Designing an antibody Fv against ribonuclease VapC

The target is bacterial ribonuclease VapC: MILRFLLDTNIVSAPVSIRPDPEIVRRIEQHAHECAIGAPVWHELVYGCRRLPRGRRRTALEAYLEEVVRASFPILAYDEAAAAWHGAERARLEELGAAAPYVDGQIAAIARTKGLTLVTANTKDFTRFSELDVEDWSRRRRR

The starting heavy chain (HC) and light chain (LC), each numbered sequentially, are: VH: QVQLVQSGAEVKKPGASVKVSCKAFGYYFKLSNIHWVRQAPGQGLEWVGWIRPVSGKTNYAQKFQGRVTMTRDTSISTAYMELSRLRSDDTAVYYCARPYGWFTGLDIWGQGTMVTVSS VL: DIQMTQSPSSVSASVGDRVTIACRASESIDDDLNWYQQRPGKAPQLLIYAADSLQSGVPSRFSGSGSGTDFTLTINSLQPEDFATYYCQQDYSTPYTFGGGTKLEIK

Modelled complex:
């Protein structure tokens, strides 16, 4: 199995959104065997789930995480290589006055050091990271 | 082309069982539940239940509890519904269907399988 | 179980007319209501989900509204292909019950 894509939180969670972007879901369906998520995204999914009040949305998200996400997508570590790249990149961006949220840097580092394309609907948030391939799978990618 | 293709029509006697298959094409089978819905001739739609492809977990409408069994084989992207102890009022078209999201409606439907129960 | 009541059970209309179909749930289902169109001998087709979200490829003359217990499907400027049976369905809690249907016939 050859991975191509690293999905950010909003992409991998699209199938359990109330009004999911159908193009994102279609792309996940098409590329499922080539997709992974990073451990920081898994953290965000679990945290977001546990913050929901008990009820049907929380129950559905729990089932989706266990039965789809864990069963379908490798969860890639924020390992030594990602940490080293991230540390250097974070220092560079701080000197440029372009610091990013810490979690975005972790996600970018996993994608960059594994040679994966990061998939996000917020490509502008990732343009600051050097040598990172980014795609937008949303229905309305540009105007 | 996303589609669900069902097995062919069945004629059964009261007391028998029937097993209908539903094969998925063109999408990742594990992504969403498979629902079963039936429609008696000239009547409305009736929800039978759903199955989760990965776990095999099911949820059946109460009126079918004890008579319906839903299964799947993820290696061939196929879901099954078996209905036992058939009665004449089980005569219906049986559809499989799936939603593209967990909170959306059923956007892809199989062609339907006619099950006729007569003496 | 949540009962879904549709009205009217049938309606006759002409091409170009506006038609409104009502669906009432026996208890609150928030916005968890779907609308389907079914032509004779065919599988149902999804028109609207989440009360008011139009499915991809469905003409804009279809619209849905409502929340809680009272929901409406509206078809503006009927076309010949719109003569079919329409069903609402709640997917708030299992069993995911359907309304009894509304048959839309050409006058």
């Amino acid at each position: 199995m050859i991975l191509r894509f690293l999905l950010d939180t909003n992409i991998v969670s699209a199938p359990v959104s109330i009004r999911p972007d159908p193009e994102i879901v279609r792309r996940i369906e098409q590329h499922a065997h080539e997709c992974a998520i990073g451990a920081p995204v898994w953290h965000e999914l679990v945290y977001g789930c546990r913050r929901l009040p008990r009820g049907r949305r929380r129950t559905a998200l729990e089932a989706y995480l266990e039965e789809v996400v864990r069963a379908s997508f490798p969860i890639l570590a924020y390992d030594e290589a990602a940490a080293a790249w991230h540390g250097a990149e974070r220092a560079r961006l701080e000197e440029l006055g372009a610091a990013a949220p810490y979690v975005d840097g972790q996600i970018a580092a996993i994608a960059r050091t594994k040679g994966l394309t990061l998939v996000t609907a917020n490509t502008k948030d990732f343009t600051r990271f050097s040598e990172l391939d980014v795609e937008d799978w949303s229905r309305r990618r540009r105007r | 082309q996303v589609q669900l293709v069902q097995s062919g029509a069945e004629v059964k006697k009261p007391g028998a069982s029937v097993k209908v298959s539903c094969k998925a094409f063109g999408y990742y089978f594990k992504l969403s539940n498979i629902h079963w819905v039936r429609q008696a001739p000239g009547q409305g739609l009736e929800w039978v239940g759903w199955i989760r492809p990965v776990s095999g977990k099911t949820n059946y409408a109460q009126k079918f509890q004890g008579r319906v069994t839903m299964t799947r084989d993820t290696s061939i992207s196929t879901a099954y519904m078996e209905l036992s102890r058939l009665r004449s009022d089980d005569t219906a078209v049986y559809y499989c269907a799936r939603p593209y999201g967990w909170f959306t409606g059923l956007d892809i439907w199989g062609q339907g399988t006619m099950v006729t129960v007569s003496s | 179980d949540i009962q879904m009541t549709q009205s009217p059970s049938s309606v006759s209309a002409s091409v170009g007319d506006r038609v409104t179909i009502a669906c009432r749930a026996s208890e609150s289902i928030d916005d968890d209501l779907n609308w389907y169109q079914q032509r004779p001998g065919k599988a149902p087709q999804l028109l609207i989900y989440a009360a008011d979200s139009l499915q991809s490829g469905v003409p804009s003359r279809f619209s849905g509204s409502g929340s809680g217990t009272d929901f409406t499907l509206t078809i503006n400027s009927l076309q010949p292909e719109d003569f079919a049976t329409y069903y609402c369905q709640q997917d708030y809690s299992t069993p995911y019950t359907f309304g009894g249907g509304t048959k839309l016939e050409i006058k």

All structures and binding effects here are computed rather than measured.

Does HC Y27P/Y28F/F103W make the antibody bind the target better?

Result: No, it is predicted to bind worse. HC Pro27 loses the contact that tyrosine makes with target Glu29. HC Phe28, lacking a hydroxyl, gives up a hydrogen bond to target Ser72 and also leaves His33. HC Trp103 adds a hydrogen bond to the backbone of target Val16, while LC Ala50 loses one to target Arg19. No single swap can be blamed, and the starting design remains the parent, the best design so far.

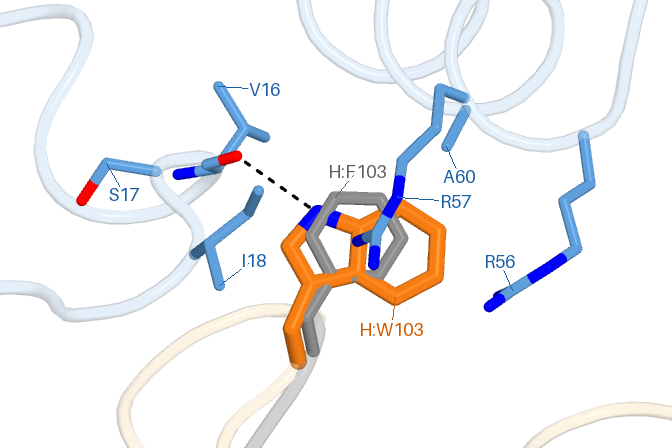
HC F103W is shown with the old side chain in gray, the new one in orange, and target residues including Val16, Ile18 and Arg56 in blue. These views use one predicted model apiece and draw its polar contacts as dashes; the discussion ignores those that don't recur across predictions.

How does HC Y28F/Y100F/F103W compare with the parent in affinity?

Result: It is predicted to outperform the parent. HC Phe100 loses a hydrogen bond to the backbone of target Pro20 but still rests against Pro20, Pro22 and Val25, a nonpolar patch that may suit a ring without a hydroxyl. HC Phe28 and Trp103 behave much as in the previous mutant, and LC Asp31 gains a salt bridge to target Arg19. The credit belongs to the combination, and all three swaps carry forward.

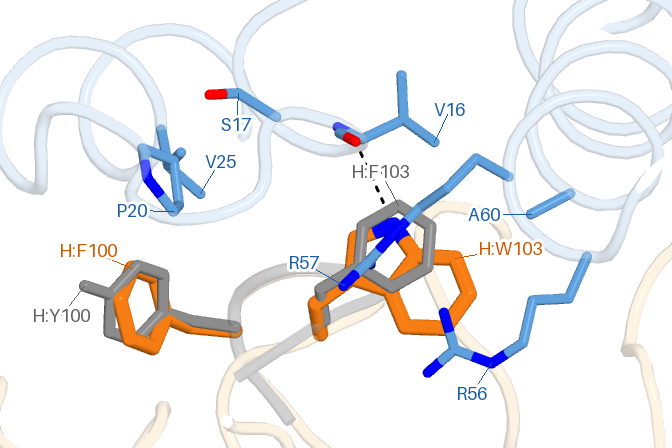
HC F103W and Y100F are shown with target residues including Val16, Pro20, Val25 and Arg56.

What is the binding outcome of HC Y27K?

Result: Predicted binding is impaired. Lysine might seem a natural partner for target Glu29, yet it leaves that residue for target His33. Next door, HC Phe28 loses target Ala32 and Ser72, and HC Leu31 loses target Pro15. This loosening of the first HC loop probably outweighs a new contact between HC Trp102 and target Val68. The swap is dropped.

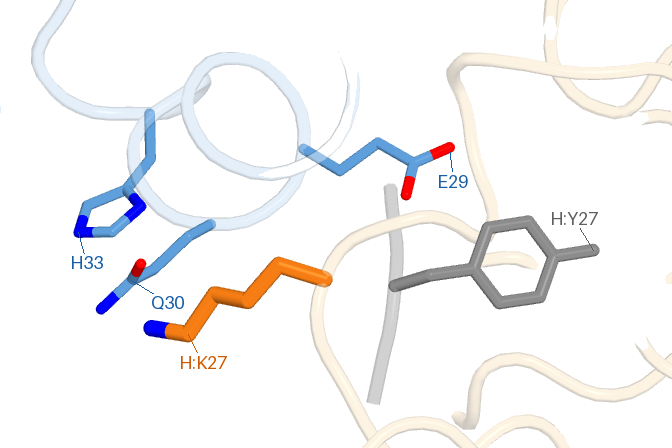
HC Y27K is shown with target Glu29, Gln30 and His33.

Does HC G101D weaken or strengthen binding?

Result: It greatly weakens predicted binding. HC Gly101 only grazes target Pro15, and the aspartate cannot be placed reliably, so any explanation is tentative. Glycine takes little room and permits unusual backbone angles, which may be needed to position the flanking HC Phe100 and Trp102. The parent keeps its glycine.

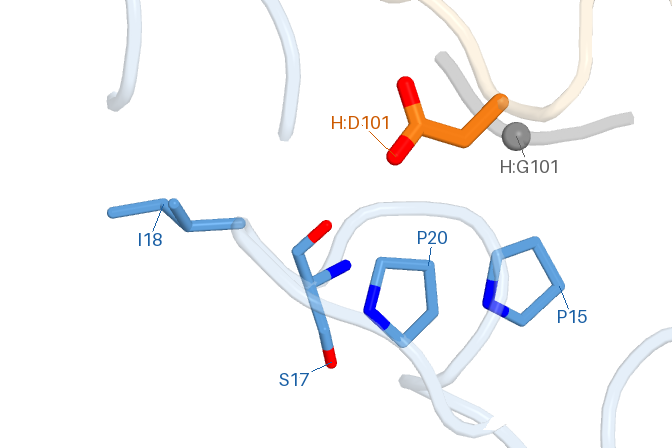
HC G101D is shown with target Pro15, Ser17, Ile18 and Pro20.

Is it true or false that HC S32F makes the antibody a weaker binder?

Result: False, it is predicted to become a stronger one. HC Ser32 has no lasting contact with the target, whereas phenylalanine reaches target Pro15 and Val25. The ring likely helps by covering nonpolar surface that a small polar side chain leaves unused. This mutant becomes the parent.

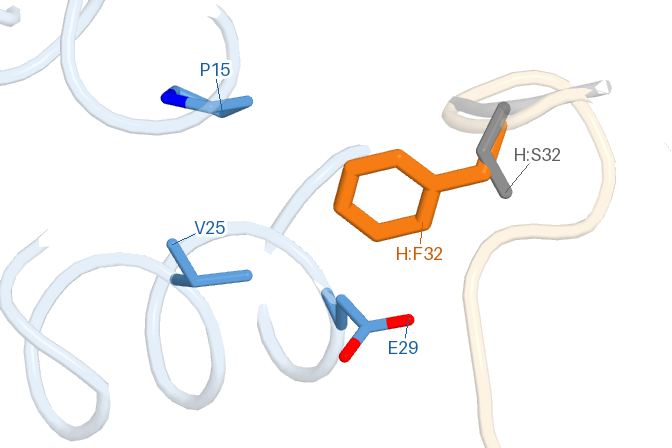
HC S32F is shown with target Pro15, Val25 and Glu29.

What effect does HC F32L/K57I/W103D have on binding?

Result: It is very unfavourable, and predicted binding suffers badly. HC Leu32 no longer covers target Pro15 and Val25. HC Asp103 forfeits tryptophan's hydrogen bond to target Val16 and its packing against Ile18, Arg56, Arg57 and Ala60, and it forms no salt bridge with either arginine. HC Ile57 merely brushes target Glu67. Elsewhere, LC Tyr49 loses target Arg19, while HC Phe28 gains a backbone hydrogen bond to target Glu29. Lost aromatic packing is a plausible cause, though the swaps cannot be separated. None is kept.

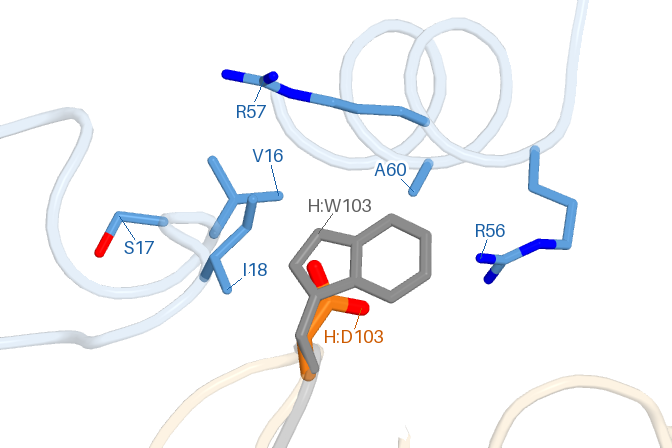
HC W103D is shown with target residues including Val16, Ile18, Arg56 and Arg57.

Does HC Y27P on its own make the antibody bind better?

Result: No, predicted binding stays about the same. This time proline retains the contact with target Glu29 and adds Gln30, while HC Trp102 picks up target Pro15. An aromatic ring therefore seems unnecessary at HC position 27, a reason for caution in blaming proline alone for the first mutant's decline. The parent keeps HC Tyr27.

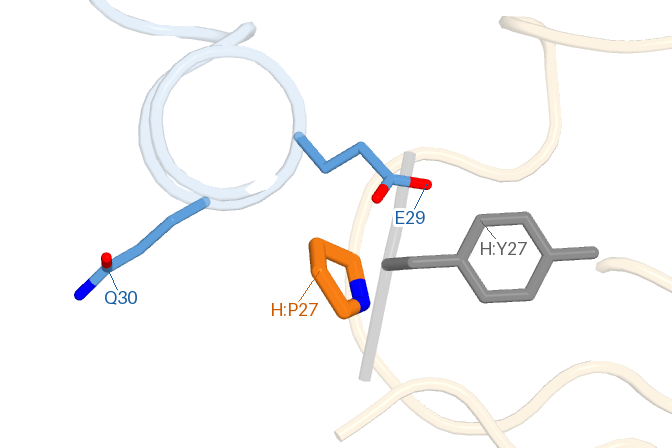
HC Y27P is shown with target Glu29 and Gln30.

How does HC F28T/W102Y together with LC Y92K compare with the parent?

Result: Its predicted affinity falls far short. HC Thr28 hydrogen-bonds to the backbone of target Glu29 but lacks the ring's packing against Glu29 and Ser72. HC Tyr102 keeps the backbone hydrogen bond to target Pro15 and still meets Val16 and Tyr64, but loses Ala63. LC Lys92 retains a backbone hydrogen bond to target Arg56 but no longer lies against it, and brings a like charge nearby. Contacts gained elsewhere, including a hydrogen bond from the LC Asp91 backbone to target Arg56, do not compensate. Reduced aromatic surface may be responsible, but each swap's share is unknown. All are dropped.

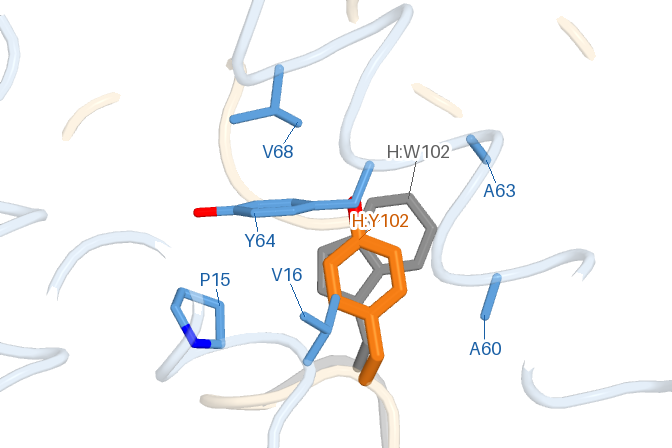
HC W102Y is shown with target residues including Pro15, Val16, Ala63 and Tyr64.

How would you describe the binding outcome of HC G26T?

Result: Predicted binding improves. HC Gly26 makes no stable target contact, while threonine offers a hydrogen bond to target Glu29. Its neighbours also engage further, with HC Tyr27 meeting target Gln30 and HC Phe28 reaching target Ile28 and Val68. Beyond the new bond, replacing flexible glycine with a branched residue may settle the loop against the target's helices. The swap carries forward.

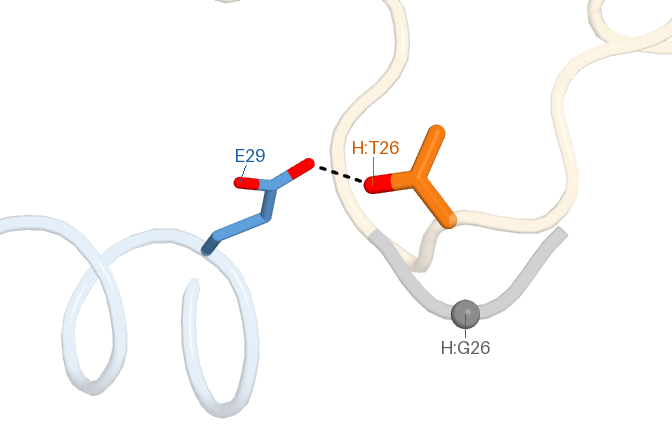
HC G26T is shown with target Glu29.

With HC Thr26 in place, does HC Y27P weaken or strengthen binding?

Result: Neither, as predicted binding holds steady. Proline sits against target Gln30 just as tyrosine does, again suggesting that either can supply this modest contact. The parent is unchanged.

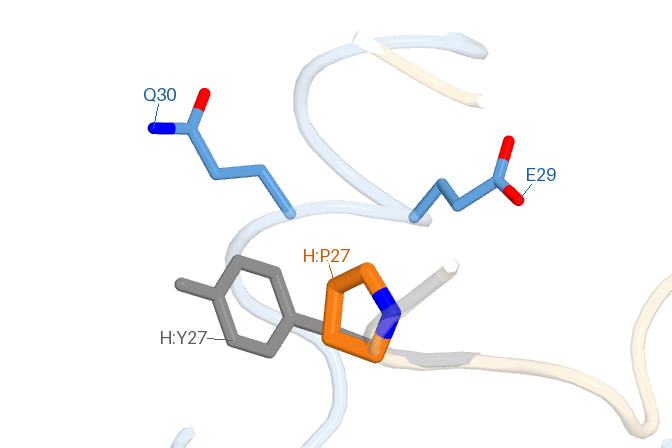
HC Y27P is shown beside target Glu29 and Gln30.

Is it true or false that LC D30G makes the antibody a weaker binder?

Result: False, its predicted binding barely shifts. LC Asp30 only skims target Arg56, and glycine has no persistent contact. Despite the opposite charges, the parent has no steady salt bridge here, so there is probably little to lose. The swap is not adopted.

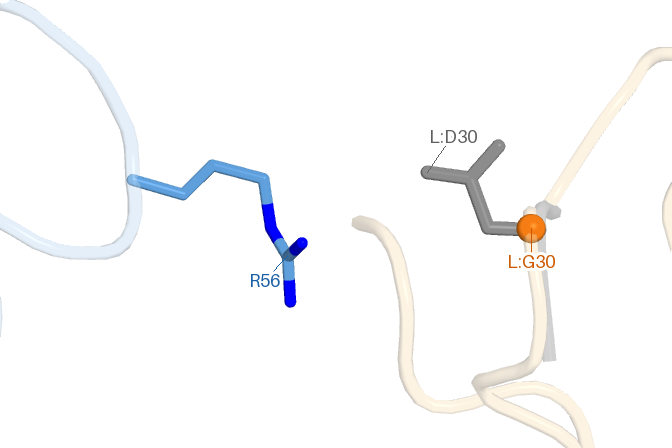
LC D30G is shown with target Arg56.

What is the effect of LC S56Y on binding?

Result: It is neutral, with predicted binding essentially unaltered. LC Ser56 lightly touches target Pro22 and Arg139, and tyrosine leans more fully on Arg139. That residue lies in a loop near the end of the target chain, where mobility may make extra packing worth little. The serine stays.

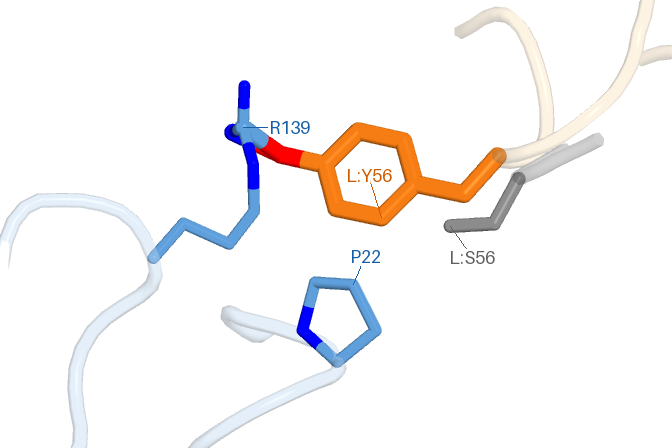
LC S56Y is shown with target Pro22 and Arg139.

Does LC Q55E make the antibody bind the target better?

Result: No, computed binding stays about the same. Neither glutamine nor glutamate holds a contact with the target, so the added charge has no direct partner there. HC Val2 gains a contact with target Glu29 without evident benefit, and the parent stands.

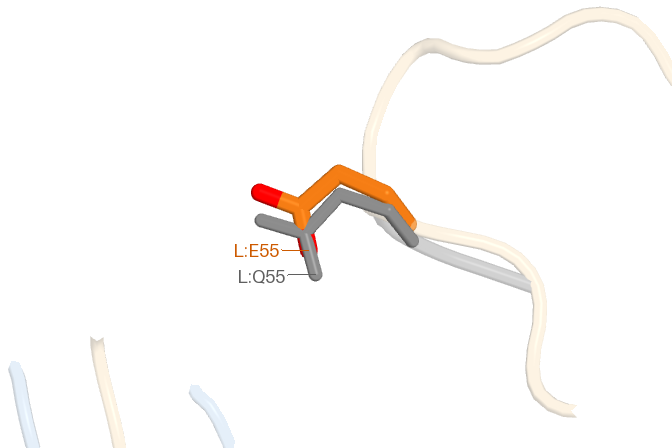
LC Q55E is shown with no target residue close enough to be drawn.

How does the affinity of LC D52H compare with the parent's?

Result: It is predicted to match the parent closely. Histidine gives up the salt bridge of LC Asp52 to target Arg19, and HC Lys30 loses a hydrogen bond to the backbone of target Ala71. Meanwhile, LC Asp30 gains a salt bridge to target Arg56. These changes may cancel, or each may matter little. The swap is left out.

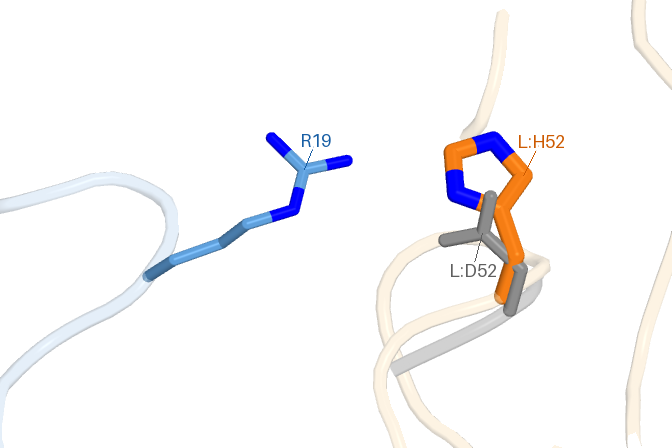
LC D52H is shown with target Arg19.

What binding outcome follows from LC D91Y?

Result: Predicted binding is about unchanged. LC Asp91 has only a glancing contact with target Arg56, and tyrosine finds no steady partner on the target. New salt bridges join LC Asp30 to target Arg56 and LC Asp32 to target Arg57, while HC Lys30 loses its bond to target Ala71. The extra charge pairs may gain little because they must compete with water. The parent is retained.

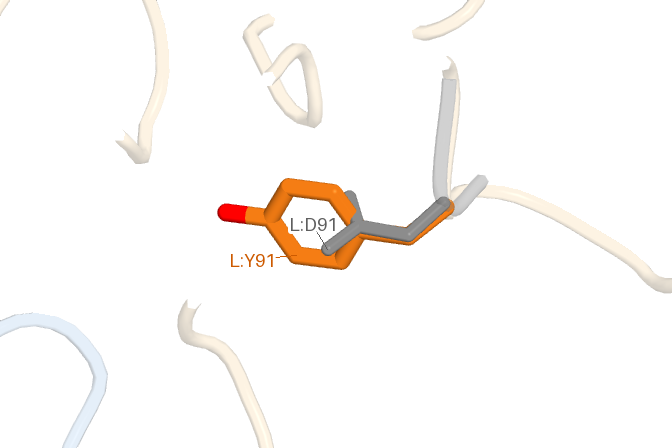
LC D91Y is shown with no target residue near enough to be drawn.

The best design overall carries HC G26T/Y28F/S32F/Y100F/F103W with an unchanged LC, and it is predicted to bind far better than the start, through a confidently modelled interface.

Its sequence is: VH: QVQLVQSGAEVKKPGASVKVSCKAFTYFFKLFNIHWVRQAPGQGLEWVGWIRPVSGKTNYAQKFQGRVTMTRDTSISTAYMELSRLRSDDTAVYYCARPFGWWTGLDIWGQGTMVTVSS VL: DIQMTQSPSSVSASVGDRVTIACRASESIDDDLNWYQQRPGKAPQLLIYAADSLQSGVPSRFSGSGSGTDFTLTINSLQPEDFATYYCQQDYSTPYTFGGGTKLEIK

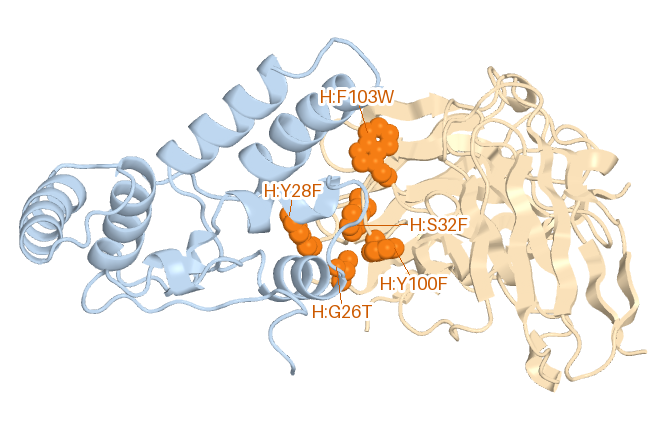
The whole final complex is shown with the target in pale blue, the binder in pale orange, and side chains that differ from the start as orange spheres.

The predictions favour an interface carried by HC aromatic rings. In the third HC loop, Phe100 covers target Pro20 and Pro22. HC Trp102 lies against target Val16, Ala60, Ala63 and Tyr64, and HC Trp103 against target Ile18, Arg56, Arg57 and Ala60, with both residues also hydrogen-bonding to the target backbone. In the first HC loop, Phe28 spans the helices bearing target Ile28 and Val68. The clearest individual gains come from a nonpolar ring at HC position 32, facing target Pro15 and Val25, and a small hydrogen-bonding side chain at HC position 26, facing target Glu29.

Charge pairs surround this core. HC Arg52 meets target Glu67, HC Arg98 meets target Glu29, and LC Asp32 meets target Arg56, although no mutant tests them. The single LC swaps tried make little predicted difference, and HC position 27 accepts tyrosine or proline in the later parents. The predictions argue against lysine there, against aspartate in place of HC Gly101, and against combinations that trade the central rings for smaller or charged side chains, even where an opposite charge lies nearby.